The starting design was a 120-residue nanobody (VHH) modelled against a DUF3718 domain-containing protein from Vibrio. It sat on a helical surface of the target, touching it with all three CDR loops and part of the framework.

Target sequence: MGKIIISLLFLTNLSHANEMVNEYKKLSSDFIVEYIKGSDNAKEIALKQLDVDPSDSAALLRLSISLDDKQCKNIKNYYLELGSENEIQDISRAIIQRRCHFK

Starting design: EVQLVESGGGLVQAGGSLRLSCAASGFTFGILKSTWYRQAPGKEREWVAAILSDGTTVYADSVKGRFTISRDNSKNTVYLQMNSLKPEDTAVYYCNVEGFDSDRDLGEYWGQGTQVTVSS

A model of the two together, with the target as the first chain:
Amino acid sequence: MGKIIISLLFLTNLSHANEMVNEYKKLSSDFIVEYIKGSDNAKEIALKQLDVDPSDSAALLRLSISLDDKQCKNIKNYYLELGSENEIQDISRAIIQRRCHFK
Amino acid sequence: EVQLVESGGGLVQAGGSLRLSCAASGFTFGILKSTWYRQAPGKEREWVAAILSDGTTVYADSVKGRFTISRDNSKNTVYLQMNSLKPEDTAVYYCNVEGFDSDRDLGEYWGQGTQVTVSS
Repeated sequence: MGKIIISLLFLTNLSHANEMVNEYKKLSSDFIVEYIKGSDNAKEIALKQLDVDPSDSAALLRLSISLDDKQCKNIKNYYLELGSENEIQDISRAIIQRRCHFK
Repeated sequence: EVQLVESGGGLVQAGGSLRLSCAASGFTFGILKSTWYRQAPGKEREWVAAILSDGTTVYADSVKGRFTISRDNSKNTVYLQMNSLKPEDTAVYYCNVEGFDSDRDLGEYWGQGTQVTVSS
């Protein structure tokens, strides 16, 4: 009985995890399409991913490359708190600094 | 200095395969995005496939399941594997690379293009 219950929980957790991965991949793919088109929707997708996980370095990079001048005031506090934990964060910080003219 | 070297185009029969390469140099802080575009005679240039630095890929509907974009980071080279080629895939294929130089300047660069011709 314990093995059966554990197996059902495991299968349910795998199905939910797979659905979340598929949704994330779809948002990431949609971002590329919108970014290539120069659409303002690209940054909204990146913001949606950051709302789910503020530590998502890939979403941070997506935001940084789709950012326009209007967003700079809104992200300054986030920029000041960015770490240097990986190369993606370093690249993202450099892009934000340049586009927003942060010191 | 940023340089892009495209290769792998040519003449192939329908149903055949080709592998395009785009070797990039001069991107000191890496390549952010690589995109393959194509332009057939008398048509506007259209994107075909793209890959971001995090490995995320996207394909135009017309090539899904037949084309695969991939990257070798050790060589700074992006590939387009084209399988099950059709005459309508005939075009000049362009590599477009967006990345960072030694001054952390984000730049967008284009290759000169490579001809792909698919005969029936």

Residues are numbered sequentially along each chain, not by an antibody scheme. The binder's CDR1 lay against target Tyr35, Leu61 and Ile65, its CDR2 around Ile32 and Arg62, and its CDR3 along Ile91, Ile95 and Arg98. Framework Trp47 covered target Val33 and Ile36.

Every structure here, and every gain, loss or tie, was computed rather than measured. Each mutant was made from, and compared with, the best design so far, called the parent.

## Mutant 1: R104G

Arg104 in CDR3 made a backbone hydrogen bond to target Arg98. With R104G, predicted binding dropped. The mutant had no reliable pose, perhaps because glycine made the loop too flexible.

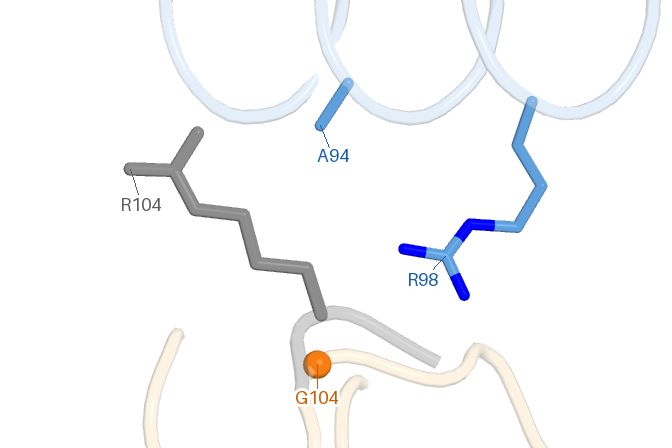
R104G laid onto the parent's pose near target Ala94 and Arg98, with the old side chain gray, the new one orange and target residues blue. Here and below, any dashes link polar atoms that lie close in one sampled model; a bond that most other predictions lack is treated as absent in the text.

## Mutant 2: L32D

Leu32 in CDR1 packed against target Leu61 and Ile65. Following L32D, the binder was expected to hold less tightly. Its placement became uncertain, plausibly because burying a carboxylate against aliphatic side chains is costly.

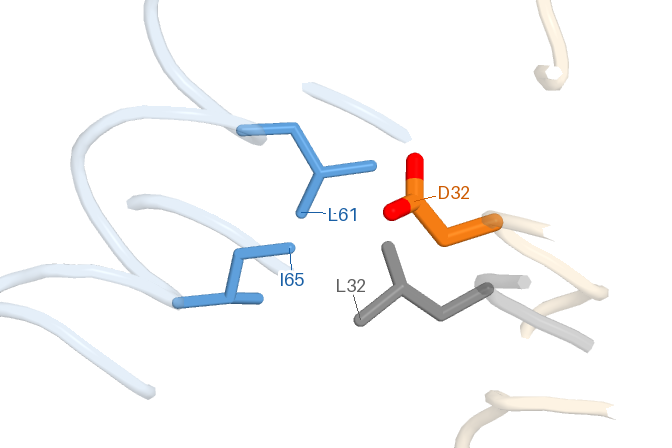
L32D beside target Leu61 and Ile65.

## Mutant 3: L52N/D54K

In CDR2, Leu52 rested on target Phe31 and Ile32, while Asp54 touched Ala58 and formed a salt bridge with Arg62. L52N/D54K was predicted to be looser than the parent. No clear binding mode emerged. Lysine might repel Arg62, but neither replacement was tested alone.

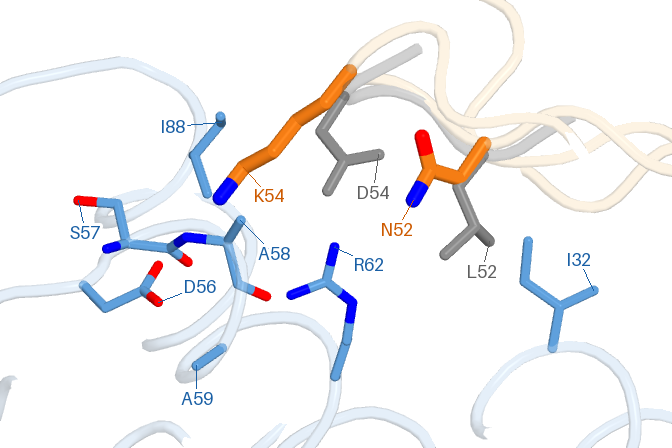
L52N/D54K laid onto the parent's pose near target Ile32, Ala58 and Arg62.

## Mutant 4: L106V

Leu106 in CDR3 only grazed target Arg99. After L106V, the modelled binding was weaker. The mutant could not be placed with confidence, which so marginal a contact does not explain.

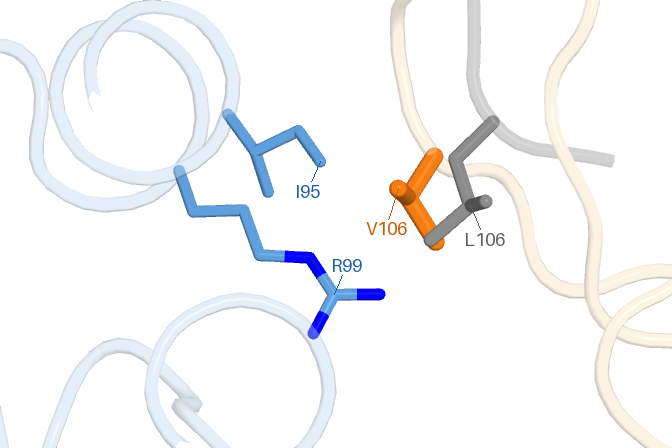
L106V near target Ile95 and Arg99.

## Mutant 5: D54Y

This replacement changed only Asp54, the CDR2 partner of target Ala58 and Arg62. Predicted affinity was compromised, and the pose was ill-defined. Tyrosine, like the earlier lysine, cannot form a salt bridge with arginine, suggesting that the negative charge mattered.

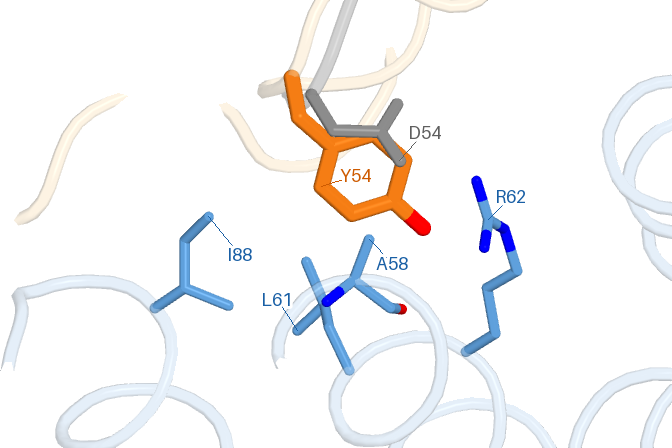
D54Y laid onto the parent's pose near target Ala58, Leu61 and Arg62.

## Mutant 6: K33V/T35Y

In CDR1, Lys33 lay against target Tyr35, and Thr35 brushed target Ile36. K33V/T35Y performed worse than the parent in the predictions. It found no convincing orientation, and either replacement could have been responsible.

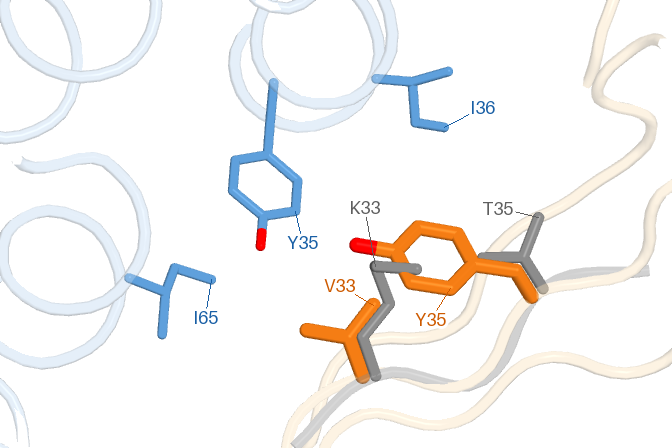
K33V/T35Y near target Tyr35, Ile36 and Ile65.

## Mutant 7: T35F

Here the binder's Thr35, at the edge of target Ile36, was replaced alone. Computed binding fell, again without a dependable pose. Both aromatic replacements at this position had now accompanied a loss, suggesting too little room for a ring.

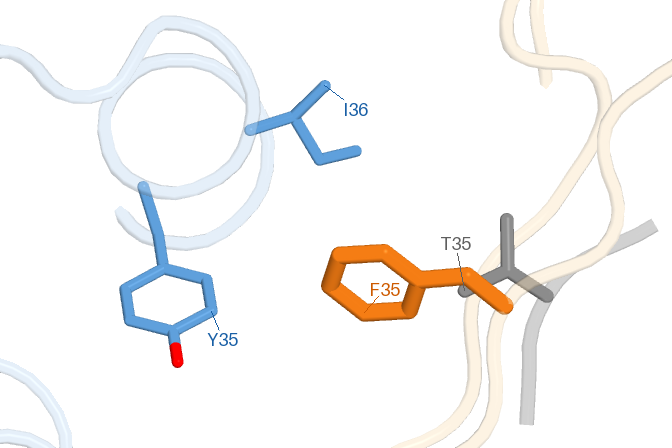
T35F near target Tyr35 and Ile36.

## Mutant 8: L32Q

L32Q put a neutral amide in place of the CDR1 leucine that contacted target Leu61 and Ile65. The mutant was expected to bind less tightly, and its position was unresolved. Together with L32D, this suggested that polarity, even without charge, suited the patch poorly.

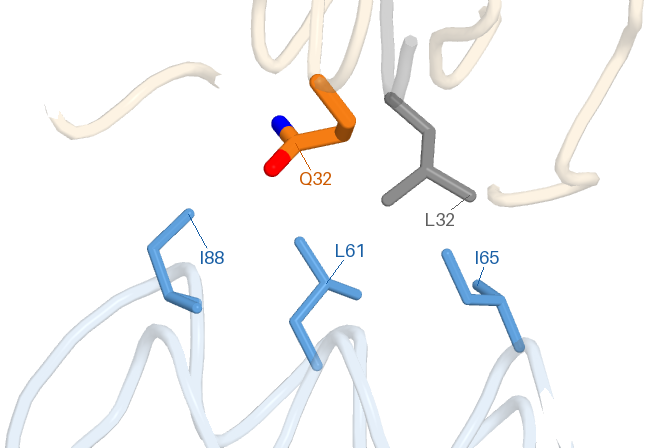
L32Q near target Leu61, Ile65 and Ile88.

## Mutant 9: T56S

Thr56 in CDR2 packed against target Ser28 and Ile32 and hydrogen-bonded to Arg62. T56S was predicted to be about indistinguishable from the parent, which was retained. Serine only skimmed those residues, and the backbone hydrogen bond from binder Asp103 to target Arg98 disappeared. These contacts apparently contributed little.

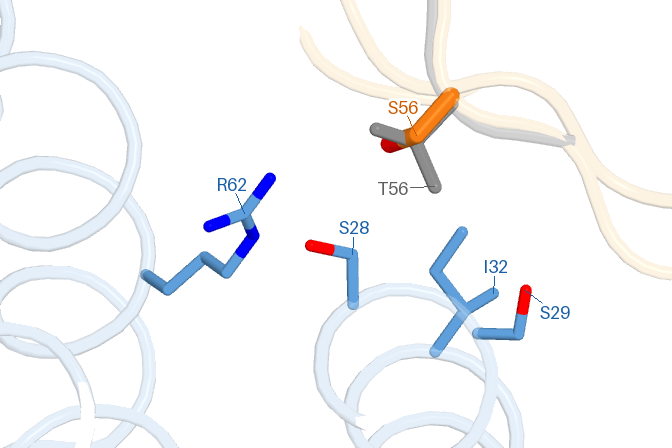
T56S among target Ser28, Ser29, Ile32 and Arg62.

## Mutant 10: A50L/V58L

In CDR2, Ala50 lightly touched target Ile32 and Ile36, and Val58 packed against Ile32. Following A50L/V58L, modelled binding was weaker. No trustworthy pose was obtained. One or both leucines may have crowded the surface around Ile32.

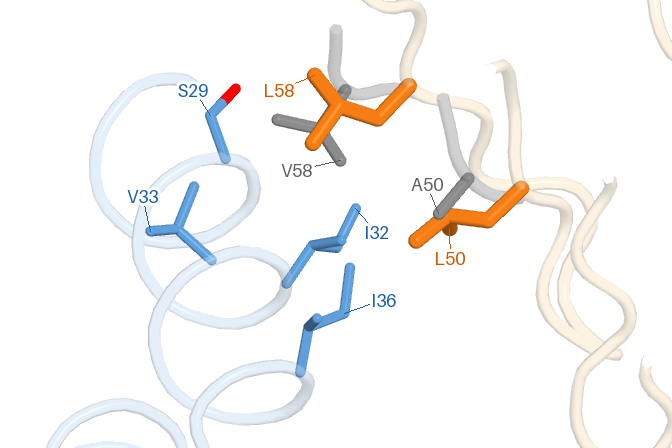
A50L/V58L near target Ser29, Ile32, Val33 and Ile36.

## Mutant 11: K33L

Lys33 of CDR1, which rested on target Tyr35, was now replaced alone. Predicted affinity was greatly improved, and this mutant became the parent. Leucine packed against the same tyrosine, probably providing a nonpolar contact without the cost of partly burying a charge. The earlier valine was also nonpolar, but T35Y may have masked its effect.

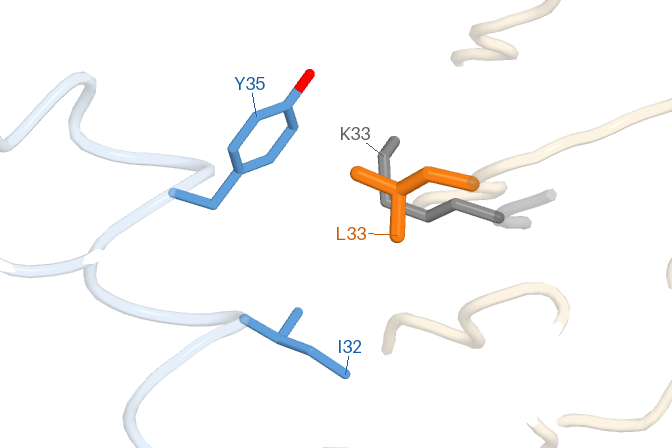
K33L beside target Ile32 and Tyr35.

## Mutant 12: T56Y

T56Y replaced the CDR2 threonine that touched target Ser28, Ile32 and Arg62. The mutant performed far worse than the parent in the predictions. Tyrosine reached target Tyr24 and kept Ser28, but lost Ile32 and the hydrogen bond to Arg62. Since serine had loosened those contacts harmlessly, the ring's bulk was the likelier problem.

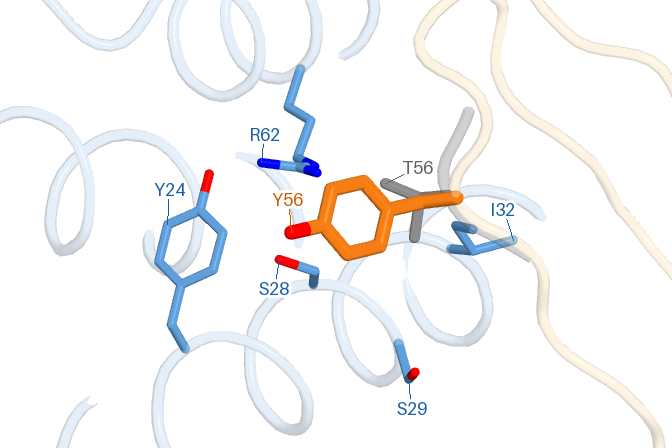
T56Y near target Tyr24, Ser28, Ile32 and Arg62.

## Mutant 13: S53F/D103H

Ser53 in CDR2 barely reached target Leu61, and Asp103 in CDR3 now only grazed Arg98. With S53F/D103H, predicted binding rose, and both replacements were carried forward. Phe53 packed against target Ala58 and Leu61, while His103 remained peripheral to Arg98. The added hydrophobic packing was a plausible cause, although neither replacement was isolated.

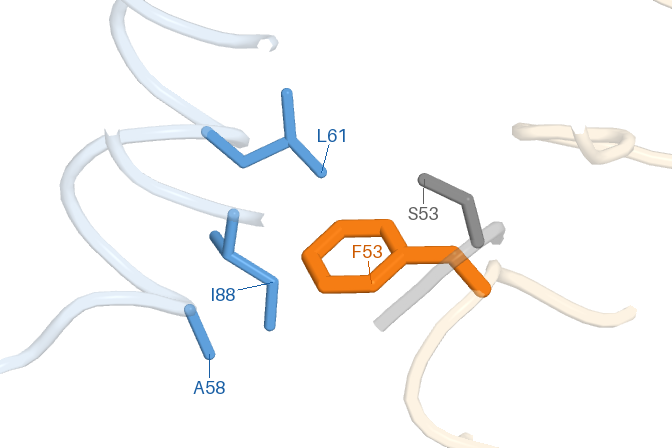
S53F near target Ala58, Leu61 and Ile88.

## Mutant 14: T56H

In the current parent, Thr56 of CDR2 packed against target Ser28 and Ile32. Following T56H, the binder was expected to hold about as tightly as before, so threonine stayed. Histidine kept only the Ser28 contact. Packing on Ile32 again seemed dispensable here, and this smaller ring may have fitted where tyrosine could not.

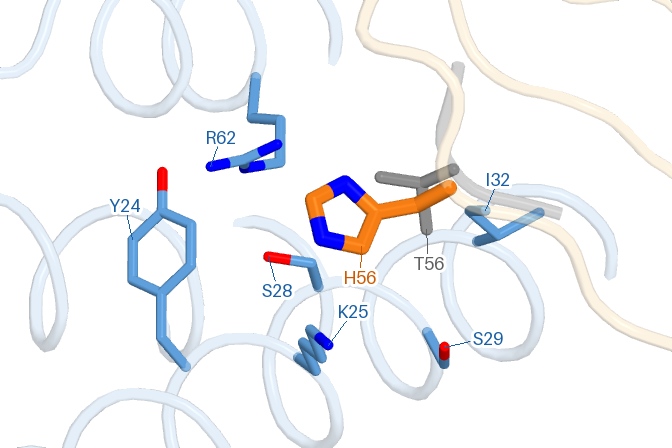
T56H near target Tyr24, Ser28, Ile32 and Arg62.

## Mutant 15: F53H/T56S

In CDR2, Phe53 covered target Ala58 and Leu61, and Thr56 met Ser28 and Ile32. F53H/T56S was predicted to be looser than the parent. His53 kept Leu61 but lost Ala58, and Ser56 made only glancing contacts, although binder Thr57 gained a backbone hydrogen bond to target Ser29. Because T56S had been neutral in an earlier parent, the more polar ring at position 53 was the likelier cause.

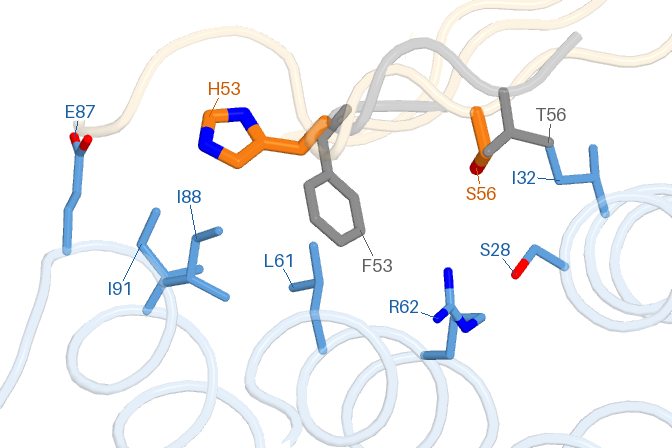
F53H/T56S near target Ser28, Ile32, Leu61 and Arg62.

## Mutant 16: L52S

Leu52 in CDR2 packed against target Phe31 and Ile32. After L52S, the modelled binding was stronger, and the replacement was kept. Serine retained Ile32 but lost Phe31, so the contacts alone do not explain the gain. A smaller side chain may have let the loop settle more comfortably.

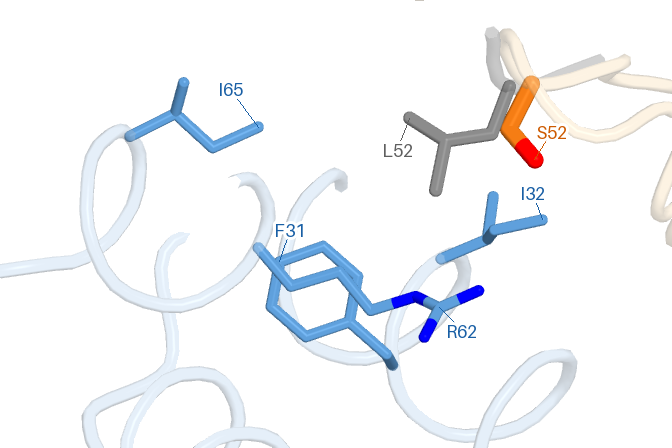
L52S near target Phe31, Ile32, Arg62 and Ile65.

## What this target wants from a binder

The best design carried K33L/L52S/S53F/D103H. It was predicted to bind far better than the starting design, with a confidently modelled interface.

Final design: EVQLVESGGGLVQAGGSLRLSCAASGFTFGILLSTWYRQAPGKEREWVAAISFDGTTVYADSVKGRFTISRDNSKNTVYLQMNSLKPEDTAVYYCNVEGFDSHRDLGEYWGQGTQVTVSS

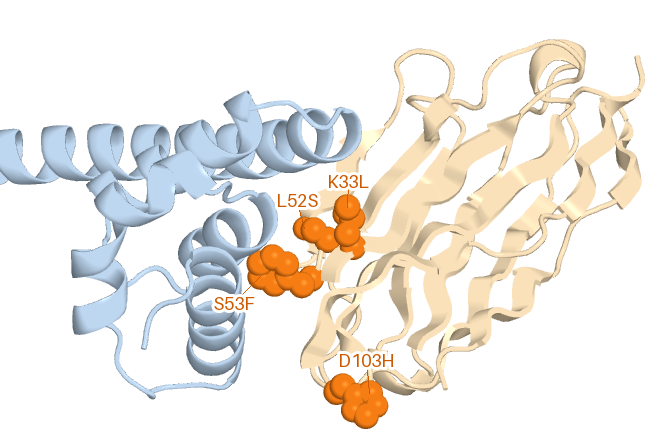
The final complex, with the target pale blue, the binder pale orange and the side chains changed from the start shown as orange spheres.

The predictions favored nonpolar side chains over the target's helices. The clearest case was binder Leu33 on target Tyr35, followed by Phe53 on Ala58 and Leu61. In the final model, binder Trp47 and Val58 covered the target ridge of Ile32, Val33 and Ile36, Phe29 and Phe100 shared target Ile91, and Leu106 met target Ile65.

Polar partners completed the interface. Binder Asp54 and Asp105 formed salt bridges with target Arg62 and Arg98, respectively, and binder Glu98 hydrogen-bonded to target Tyr35. Of these, only Asp54 was varied, and the predictions favored keeping it.

Elsewhere in the binder, they favored serine over leucine at 52 and tolerated threonine, serine or histidine at 56, but not tyrosine. They disfavored aromatic rings at 35, leucines at both 50 and 58, glycine at 104 and valine at 106. Polar residues at 32 also fared poorly in the starting design, although Leu32 was not among the final model's main contacts.